# A nanobody against the head decoration protein

A tryptophan on a strand of the head decoration protein was the landmark of this site, which also held a phenylalanine, a tyrosine and several charged side chains. All structures and binding effects described here were computed, and none has been tested by experiment.

Target sequence: MPLLDTLKYDNLFAGDFDVITEEITIDVSQTIKRGDVLKKTAGKFGRPAAVLITADVVVIASEDITTDGATTVKSIGYKTGWFNQFAMRFGGASTADDNHDILAEKAIYLTKTQKQ

Starting nanobody (VHH): QVQLVESGGGLVQAGGSLRLACIASGRTSDIKASAWFRQAPGKEREFVAAINLKIGFTYYGESVKGRFTISRDNAKNTVYLQMNRLKPEDTAVYFCAADRLANLPRLYFGEADFWGQGTQVTVSS

Modelled complex:
Amino acid sequence: MPLLDTLKYDNLFAGDFDVITEEITIDVSQTIKRGDVLKKTAGKFGRPAAVLITADVVVIASEDITTDGATTVKSIGYKTGWFNQFAMRFGGASTADDNHDILAEKAIYLTKTQKQ
Amino acid sequence: QVQLVESGGGLVQAGGSLRLACIASGRTSDIKASAWFRQAPGKEREFVAAINLKIGFTYYGESVKGRFTISRDNAKNTVYLQMNRLKPEDTAVYFCAADRLANLPRLYFGEADFWGQGTQVTVSS
């Protein structure tokens, strides 16, 4: 990859759409990277096991977090924004394309192209 | 089929205000996002503002941010553009657009499924 493309992968935000944040609790036994899609289960956020559905409550992880099997961690999640899909991870074997429309309805926008 | 009809254009003095309306008819339940664009003579079409119709998330072009407000009334299938502190540079034909995808970046890049015929806004000094 060219150096410019590598720098774009380090930049989660693809544009200047408004970013609304939420204080969240990260579930036990999670390995999370900034840009991961997180799904709420029983009041706590973790990586989804599969493609999202309309009923899911989701945020985008703001930071890297690893939790053990006993302790949860507080963090900040992004509820809206325009994100570089190459800086993100999705649940299970699902792809950005699989999750695109559901996330867009929640004002979480994925793109391959940064705003000019 | 969706049809979009703009209204509210006209002549206004610099510093004034106008409110545009875009009324959708037909299969309007398919529409998930809407936008306004404008085109001045001899210029390319410019993105003005967009709105996610379900949750009301908005995005504005840099030249209008802070002066224009996009809003919706879903019960009337209508999207509005409130234009304040108008400048001669705002003179253009304003087009309403609507899309079956909720993807505001798609609208920002000028892609939409449905377009109105436009309404003229002229701002005199």
């Amino acid at each position: 990859m060219p150096l410019l493309d590598t720098l774009k992968y380090d930049n989660l935000f693809a544009g200047d759409f408004d970013v609304i944040t939420e204080e969240i609790t990260i579930d036990v036994s999670q390995t999370i990277k900034r840009g991961d899609v997180l799904k709420k289960t029983a009041g706590k956020f973790g990586r989804p096991a599969a493609v999202l559905i309309t009923a899911d409550v989701v945020v985008i992880a703001s930071e890297d977090i690893t939790t053990d099997g006993a302790t949860t961690v507080k963090s900040i999640g992004y509820k809206t924004g325009w994100f570089n899909q190459f800086a993100m991870r999705f649940g299970g074997a699902s792809t950005a394309d699989d999750n695109h429309d559901i996330l867009a309805e929640k004002a979480i926008y994925l793109t391959k192209t940064q705003k000019q | 089929q969706v049809q979009l009809v703009e209204s509210g254009g006209g002549l206004v003095q610099a510093g004034g205000s106008l409110r545009l309306a875009c009324i959708a008819s037909g299969r309007t339940s398919d529409i998930k996002a809407s936008a306004w664009f404008r085109q001045a003579p001899g210029k390319e079409r410019e993105f003005v503002a967009a709105i996610n119709l379900k949750i009301g998330f908005t995005y504005y072009g840099e030249s209008v941010k802070g002066r224009f407000t996009i809003s919706r009334d879903n019960a009337k299938n209508t999207v509005y553009l409130q234009m304040n502190r108008l400048k001669p540079e705002d003179t253009a034909v304003y087009f309403c657009a609507a899309d079956r995808l909720a993807n505001l970046p798609r609208l920002y890049f000028g892609e939409a499924d449905f377009w109105g015929q436009g309404t003229q806004v002229t701002v005199s000094s």

Numbering runs sequentially along each chain and follows no antibody scheme. In the starting model, the binder's CDR3 loop laid P105, Y108 and F109 against that tryptophan, W82, while L104 and P105 met target F17 and Y109. CDR2 also reached F17 through F57 and Y59, and K32 of CDR1 formed a salt bridge with target E105. Each mutant was made from, and compared with, the best design so far, called the incumbent.

## F to I at position 109

Changing F to I at position 109, in CDR3, weakened the modelled interaction. The phenylalanine had rested on target W82, and the mutant could not be placed reliably on the target. Isoleucine branches close to the backbone and may have fitted the loop poorly. The starting design remained the incumbent.

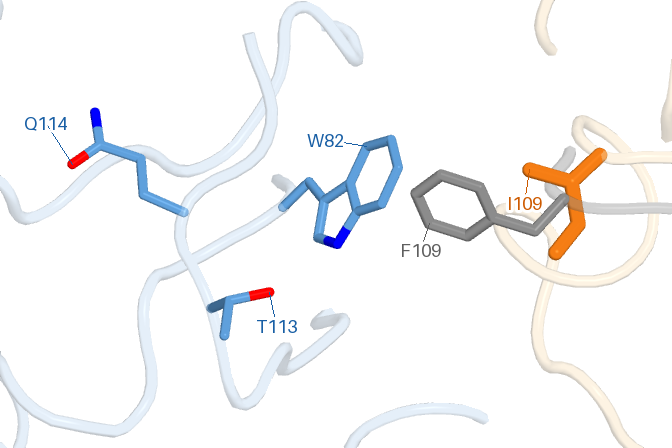
F to I at binder position 109 is shown with target W82, T113 and Q114, with the old side chain gray, the new one orange and target residues blue. Here and below, any dashes link polar atoms that lie close in one sampled model; the text counts only contacts that most of the models share.

## Y to F at position 59

The mutation Y to F at position 59, in CDR2, left predicted binding about the same. Removing the hydroxyl cost the hydrogen bonds to target D16 and K115, but the ring still lay against D16 and F17. Those bonds apparently added little, perhaps because water competes for the same partners. The incumbent stood.

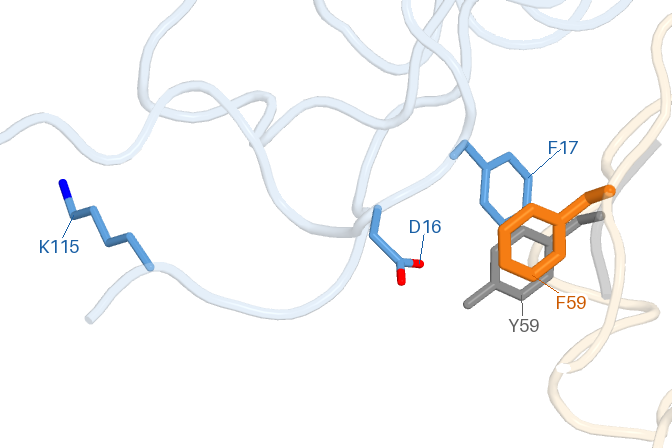
Y to F at binder position 59 is shown with target D16, F17 and K115.

## F to N at position 109

With F to N at position 109, the modelled interaction was essentially unchanged, and the mutation was not kept. Asparagine gave up the contact with target W82 and found no lasting replacement. The ring therefore seemed dispensable, which suggests that isoleucine had suffered from its own shape.

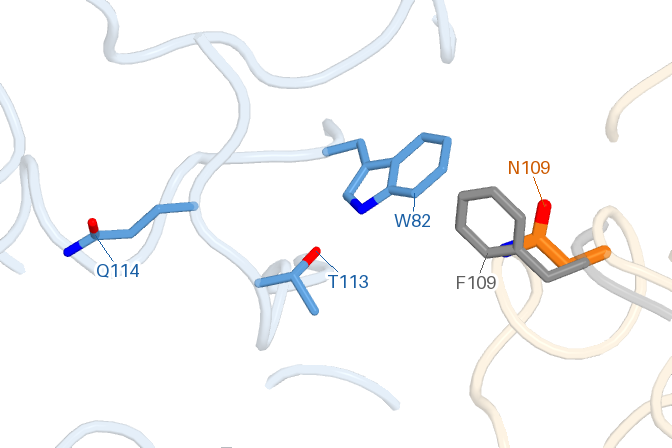
F to N at binder position 109 appears beside target W82, T113 and Q114.

## L to S at position 101

Changing L to S at position 101, in CDR3, was predicted to boost binding, and this mutant became the incumbent. Leucine had only grazed target D101, serine made no persistent contact, and binder N103 lost its hydrogen bond to target H100. These contacts do not explain the gain, although a small polar group may suit an acidic neighborhood better than a poorly buried hydrocarbon.

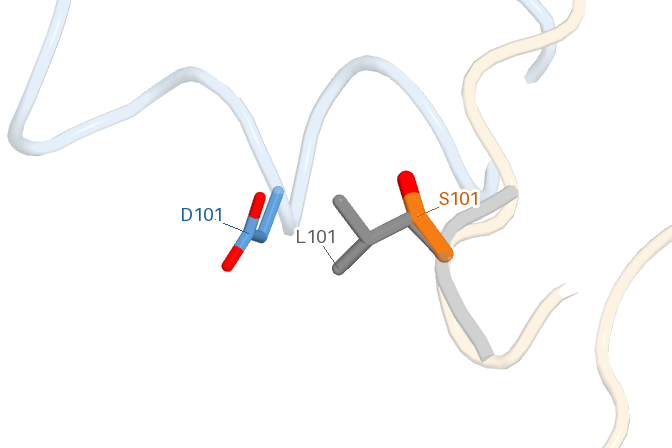
L to S at binder position 101 is drawn with target D101.

## N to L at position 52 and A to Y at position 102

Together, N to L at position 52 and A to Y at position 102 made the modelled interaction far weaker, and both were discarded. In CDR2, N52 had hydrogen-bonded to the backbone of target A104, while A102 of CDR3 had fitted against the helical target residues A104 and E105. No dependable binding arrangement emerged. Tyrosine may have been too bulky beside the helix, but the two effects could not be separated.

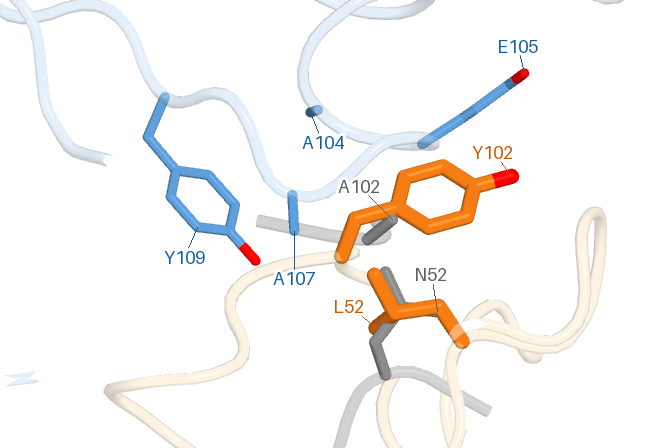
N to L at binder position 52 and A to Y at position 102 are shown with target A104, E105, A107 and Y109.

## Y to W at position 59

Predicted binding diminished with Y to W at position 59, so tyrosine stayed. The larger ring touched target F17 and W82 but lacked the hydrogen bonds to D16 and K115. Elsewhere, binder I55, F57 and L104 lost contact with target A107, Y109 and F17, respectively. Binder F57 reached target I20 and binder K65 formed a salt bridge with target D18, but the extra bulk seems on balance to have disturbed the fit.

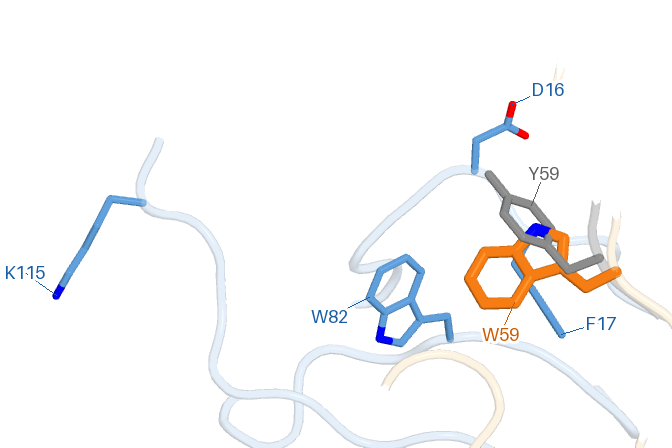
Y to W at binder position 59 appears with target D16, F17, W82 and K115.

## Y to S at position 108

The modelled interaction became much weaker on changing Y to S at position 108, and the incumbent held. This CDR3 tyrosine had leaned on target W82 and K115, and without it the nanobody had no well-defined placement. An aromatic ring can cover both an indole and the hydrocarbon stem of a lysine, a span probably beyond serine.

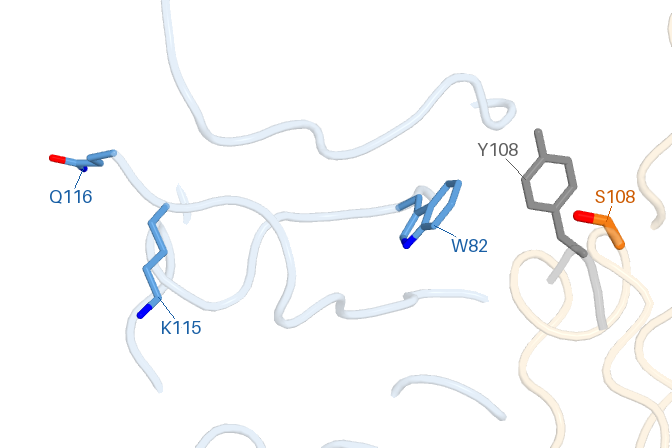
Y to S at binder position 108 is shown with target W82, K115 and Q116.

## P to D at position 105

Mutating P to D at position 105, in CDR3, was predicted to diminish binding sharply. Proline had nestled among target F17, W82 and Y109, whereas the mutant gave no trustworthy complex and was dropped. Burying a carboxylate among aromatic rings was probably costly, and the loop may also have missed proline's rigidity.

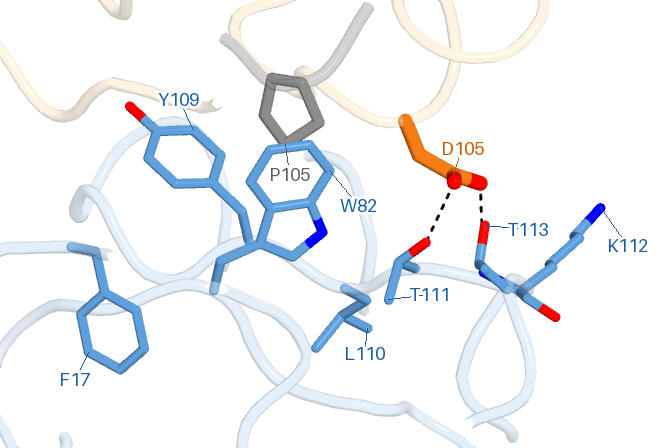
P to D at binder position 105 is drawn with target residues including F17, W82, Y109 and T111.

## N to G at position 52 and L to H at position 104

The pairing of N to G at position 52 with L to H at position 104 greatly weakened the modelled interaction, and neither was kept. Binder N52 had bonded to the backbone of target A104, and binder L104 had lain on target F17 and Y109. The mutant's placement was uncertain. Glycine may have loosened CDR2, polar histidine may have suited the aromatic patch poorly, or both.

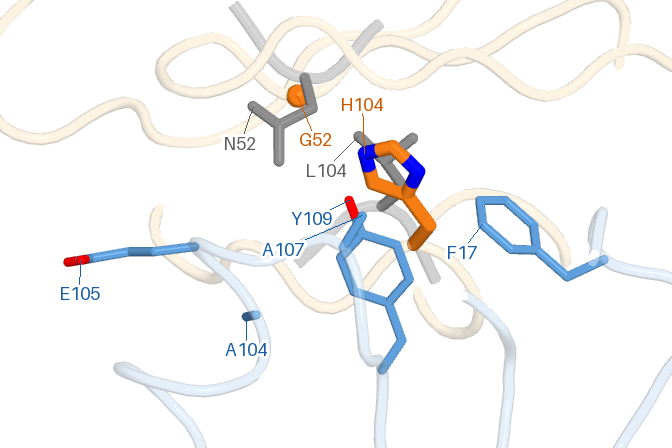
N to G at binder position 52 and L to H at position 104 appear with target F17, A104, E105, A107 and Y109.

## I to M at position 55

With I to M at position 55, in CDR2, the modelled interaction grew stronger, and the mutation joined S101 in the incumbent. Isoleucine had sat against target K106 and A107, while methionine merely brushed E105. Elsewhere, binder Y59 reached target W82, framework E62 formed a salt bridge with target K115, and binder N103 regained its hydrogen bond to target H100. In exchange, binder N52 lost its bond to the target backbone, and binder F57 left target D18 and Y109. The benefit plausibly came from this wider resettling, which a flexible, unbranched side chain may have allowed.

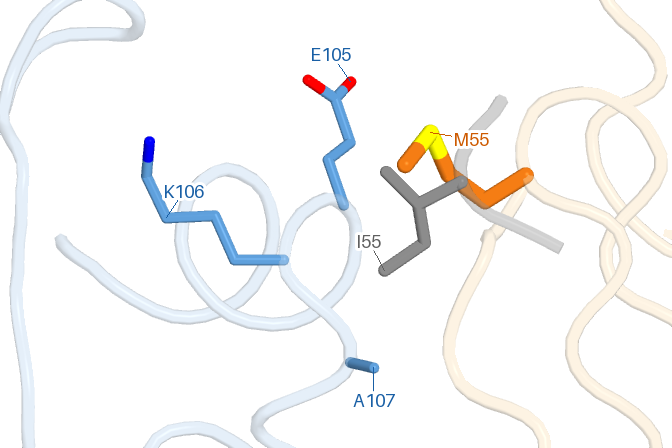
I to M at binder position 55 is shown with target E105, K106 and A107.

## P to I at position 105

Changing P to I at position 105 diminished predicted binding, and proline was retained. Isoleucine preserved the contacts with target W82 and Y109 but not T111. Nearby, binder N103 lost its packing against target H100 and its hydrogen bond to the backbone of target L110. Since both a charged and a hydrophobic replacement had fallen short, proline probably helped to shape the loop.

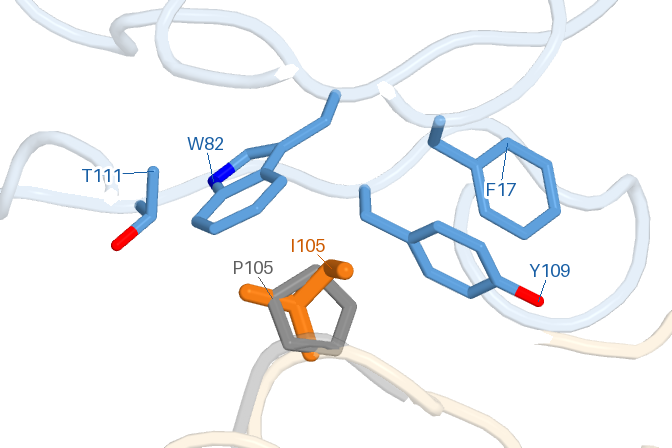
P to I at binder position 105 appears with target F17, W82, Y109 and T111.

## N to F at position 103

A weaker modelled interaction followed from N to F at position 103, in CDR3, leaving the incumbent in place. The ring contacted target H100, A104, Y109 and L110 but could not replace asparagine's hydrogen bonds to H100 and the L110 backbone. Binder N52 and M55 gained contacts, while binder Y59, E62 and P105 lost theirs with target W82, K115 and T111, respectively. Added nonpolar surface seemed a poor trade for well-placed polar bonds.

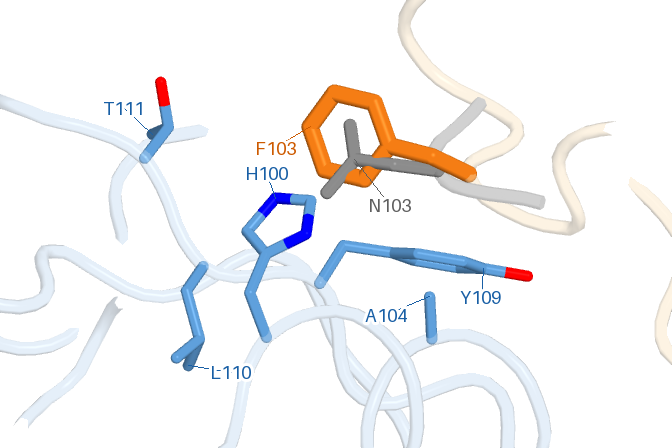
N to F at binder position 103 is drawn with target H100, A104, Y109, L110 and T111.

## N to D at position 52 and R to K at position 100

The combination of N to D at position 52 and R to K at position 100 was predicted to boost binding greatly, and both entered the incumbent. Aspartate, like the asparagine before it, only skimmed target A104, and neither basic residue at position 100 of CDR3 engaged the target consistently. The contacts leave the gain unexplained, and neither mutation can be credited alone.

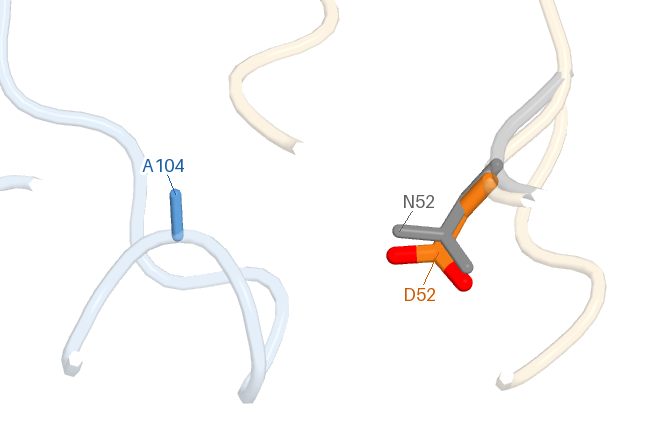
N to D at binder position 52 is shown with target A104.

## S to D at position 101 and L to T at position 104

Introducing S to D at position 101 with L to T at position 104 made the modelled interaction far weaker. Serine had lightly touched target H100 and D101, and leucine had rested on target Y109. The mutant found no convincing orientation and was set aside. The new carboxylate may have been repelled by target D101, or threonine may have covered the tyrosine less well.

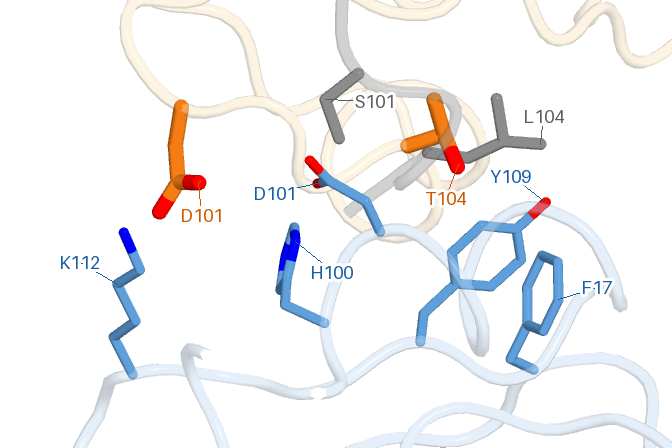
S to D at binder position 101 and L to T at position 104 appear with target F17, H100, D101, Y109 and K112.

## Y to H at position 59

Predicted binding diminished steeply with Y to H at position 59, and the incumbent was unchanged. Histidine stayed against target D16 and F17 but lost the W82 contact and the hydrogen bonds to D16 and K115. Binder N103 also left target Y109, although binder M55 gained target K106, and binder L104 and P105 gained F17. Because phenylalanine had been tolerated without those hydrogen bonds, albeit in an earlier incumbent, histidine's smaller, more polar ring was the likelier cause.

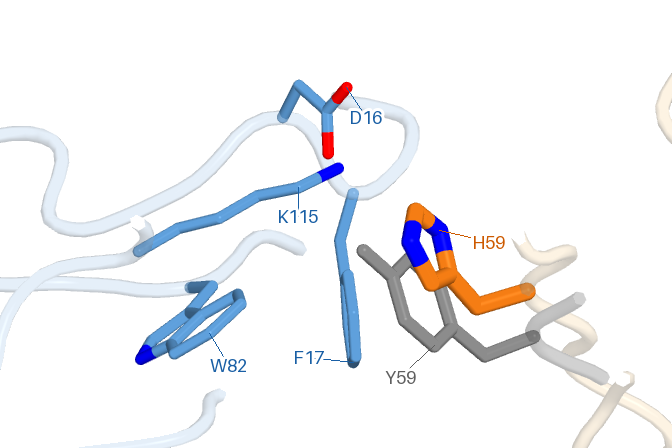
Y to H at binder position 59 is shown with target D16, F17, W82 and K115.

## The resulting design

The best design carried N to D at position 52, I to M at position 55, R to K at position 100 and L to S at position 101. Its interface was modelled with confidence, and its predicted interaction was far stronger than that of the starting nanobody.

Final sequence: QVQLVESGGGLVQAGGSLRLACIASGRTSDIKASAWFRQAPGKEREFVAAIDLKMGFTYYGESVKGRFTISRDNAKNTVYLQMNRLKPEDTAVYFCAADKSANLPRLYFGEADFWGQGTQVTVSS

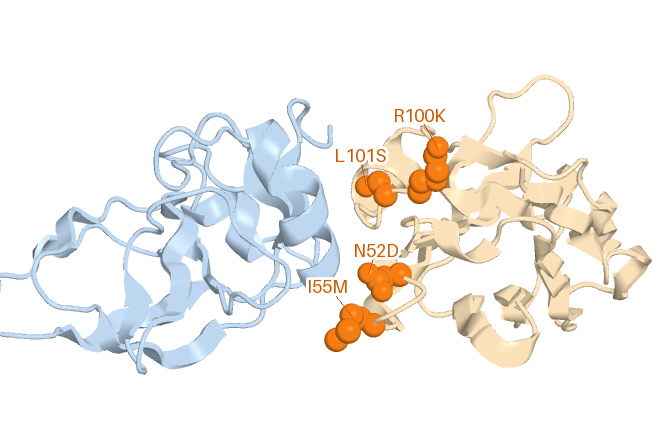
The whole final complex is shown with the target pale blue, the binder pale orange and the side chains that differ from the start as orange spheres.

## What this target wants from a binder

The predictions favored a binder that covered target F17, W82 and Y109 with closely fitting side chains: proline at position 105, tyrosine at 108 and a six-membered aromatic ring at 59. Asparagine at 103 added hydrogen bonds to target H100 and the L110 backbone. A small residue at 102 and a nonpolar one at 104 also seemed preferred, though both were changed only in double mutants. Binder F57 stayed on target F17 and binder K32 stayed paired with target E105, but neither was varied.

The predicted gains came from positions 52, 55, 100 and 101, which ended with little or no direct contact. The models thus favored adjusting the margins while preserving the core. They disfavored aspartate or isoleucine at 105, a short side chain at 108, a larger or more polar ring at 59, phenylalanine at 103, and isoleucine at 109, even though asparagine was tolerated there.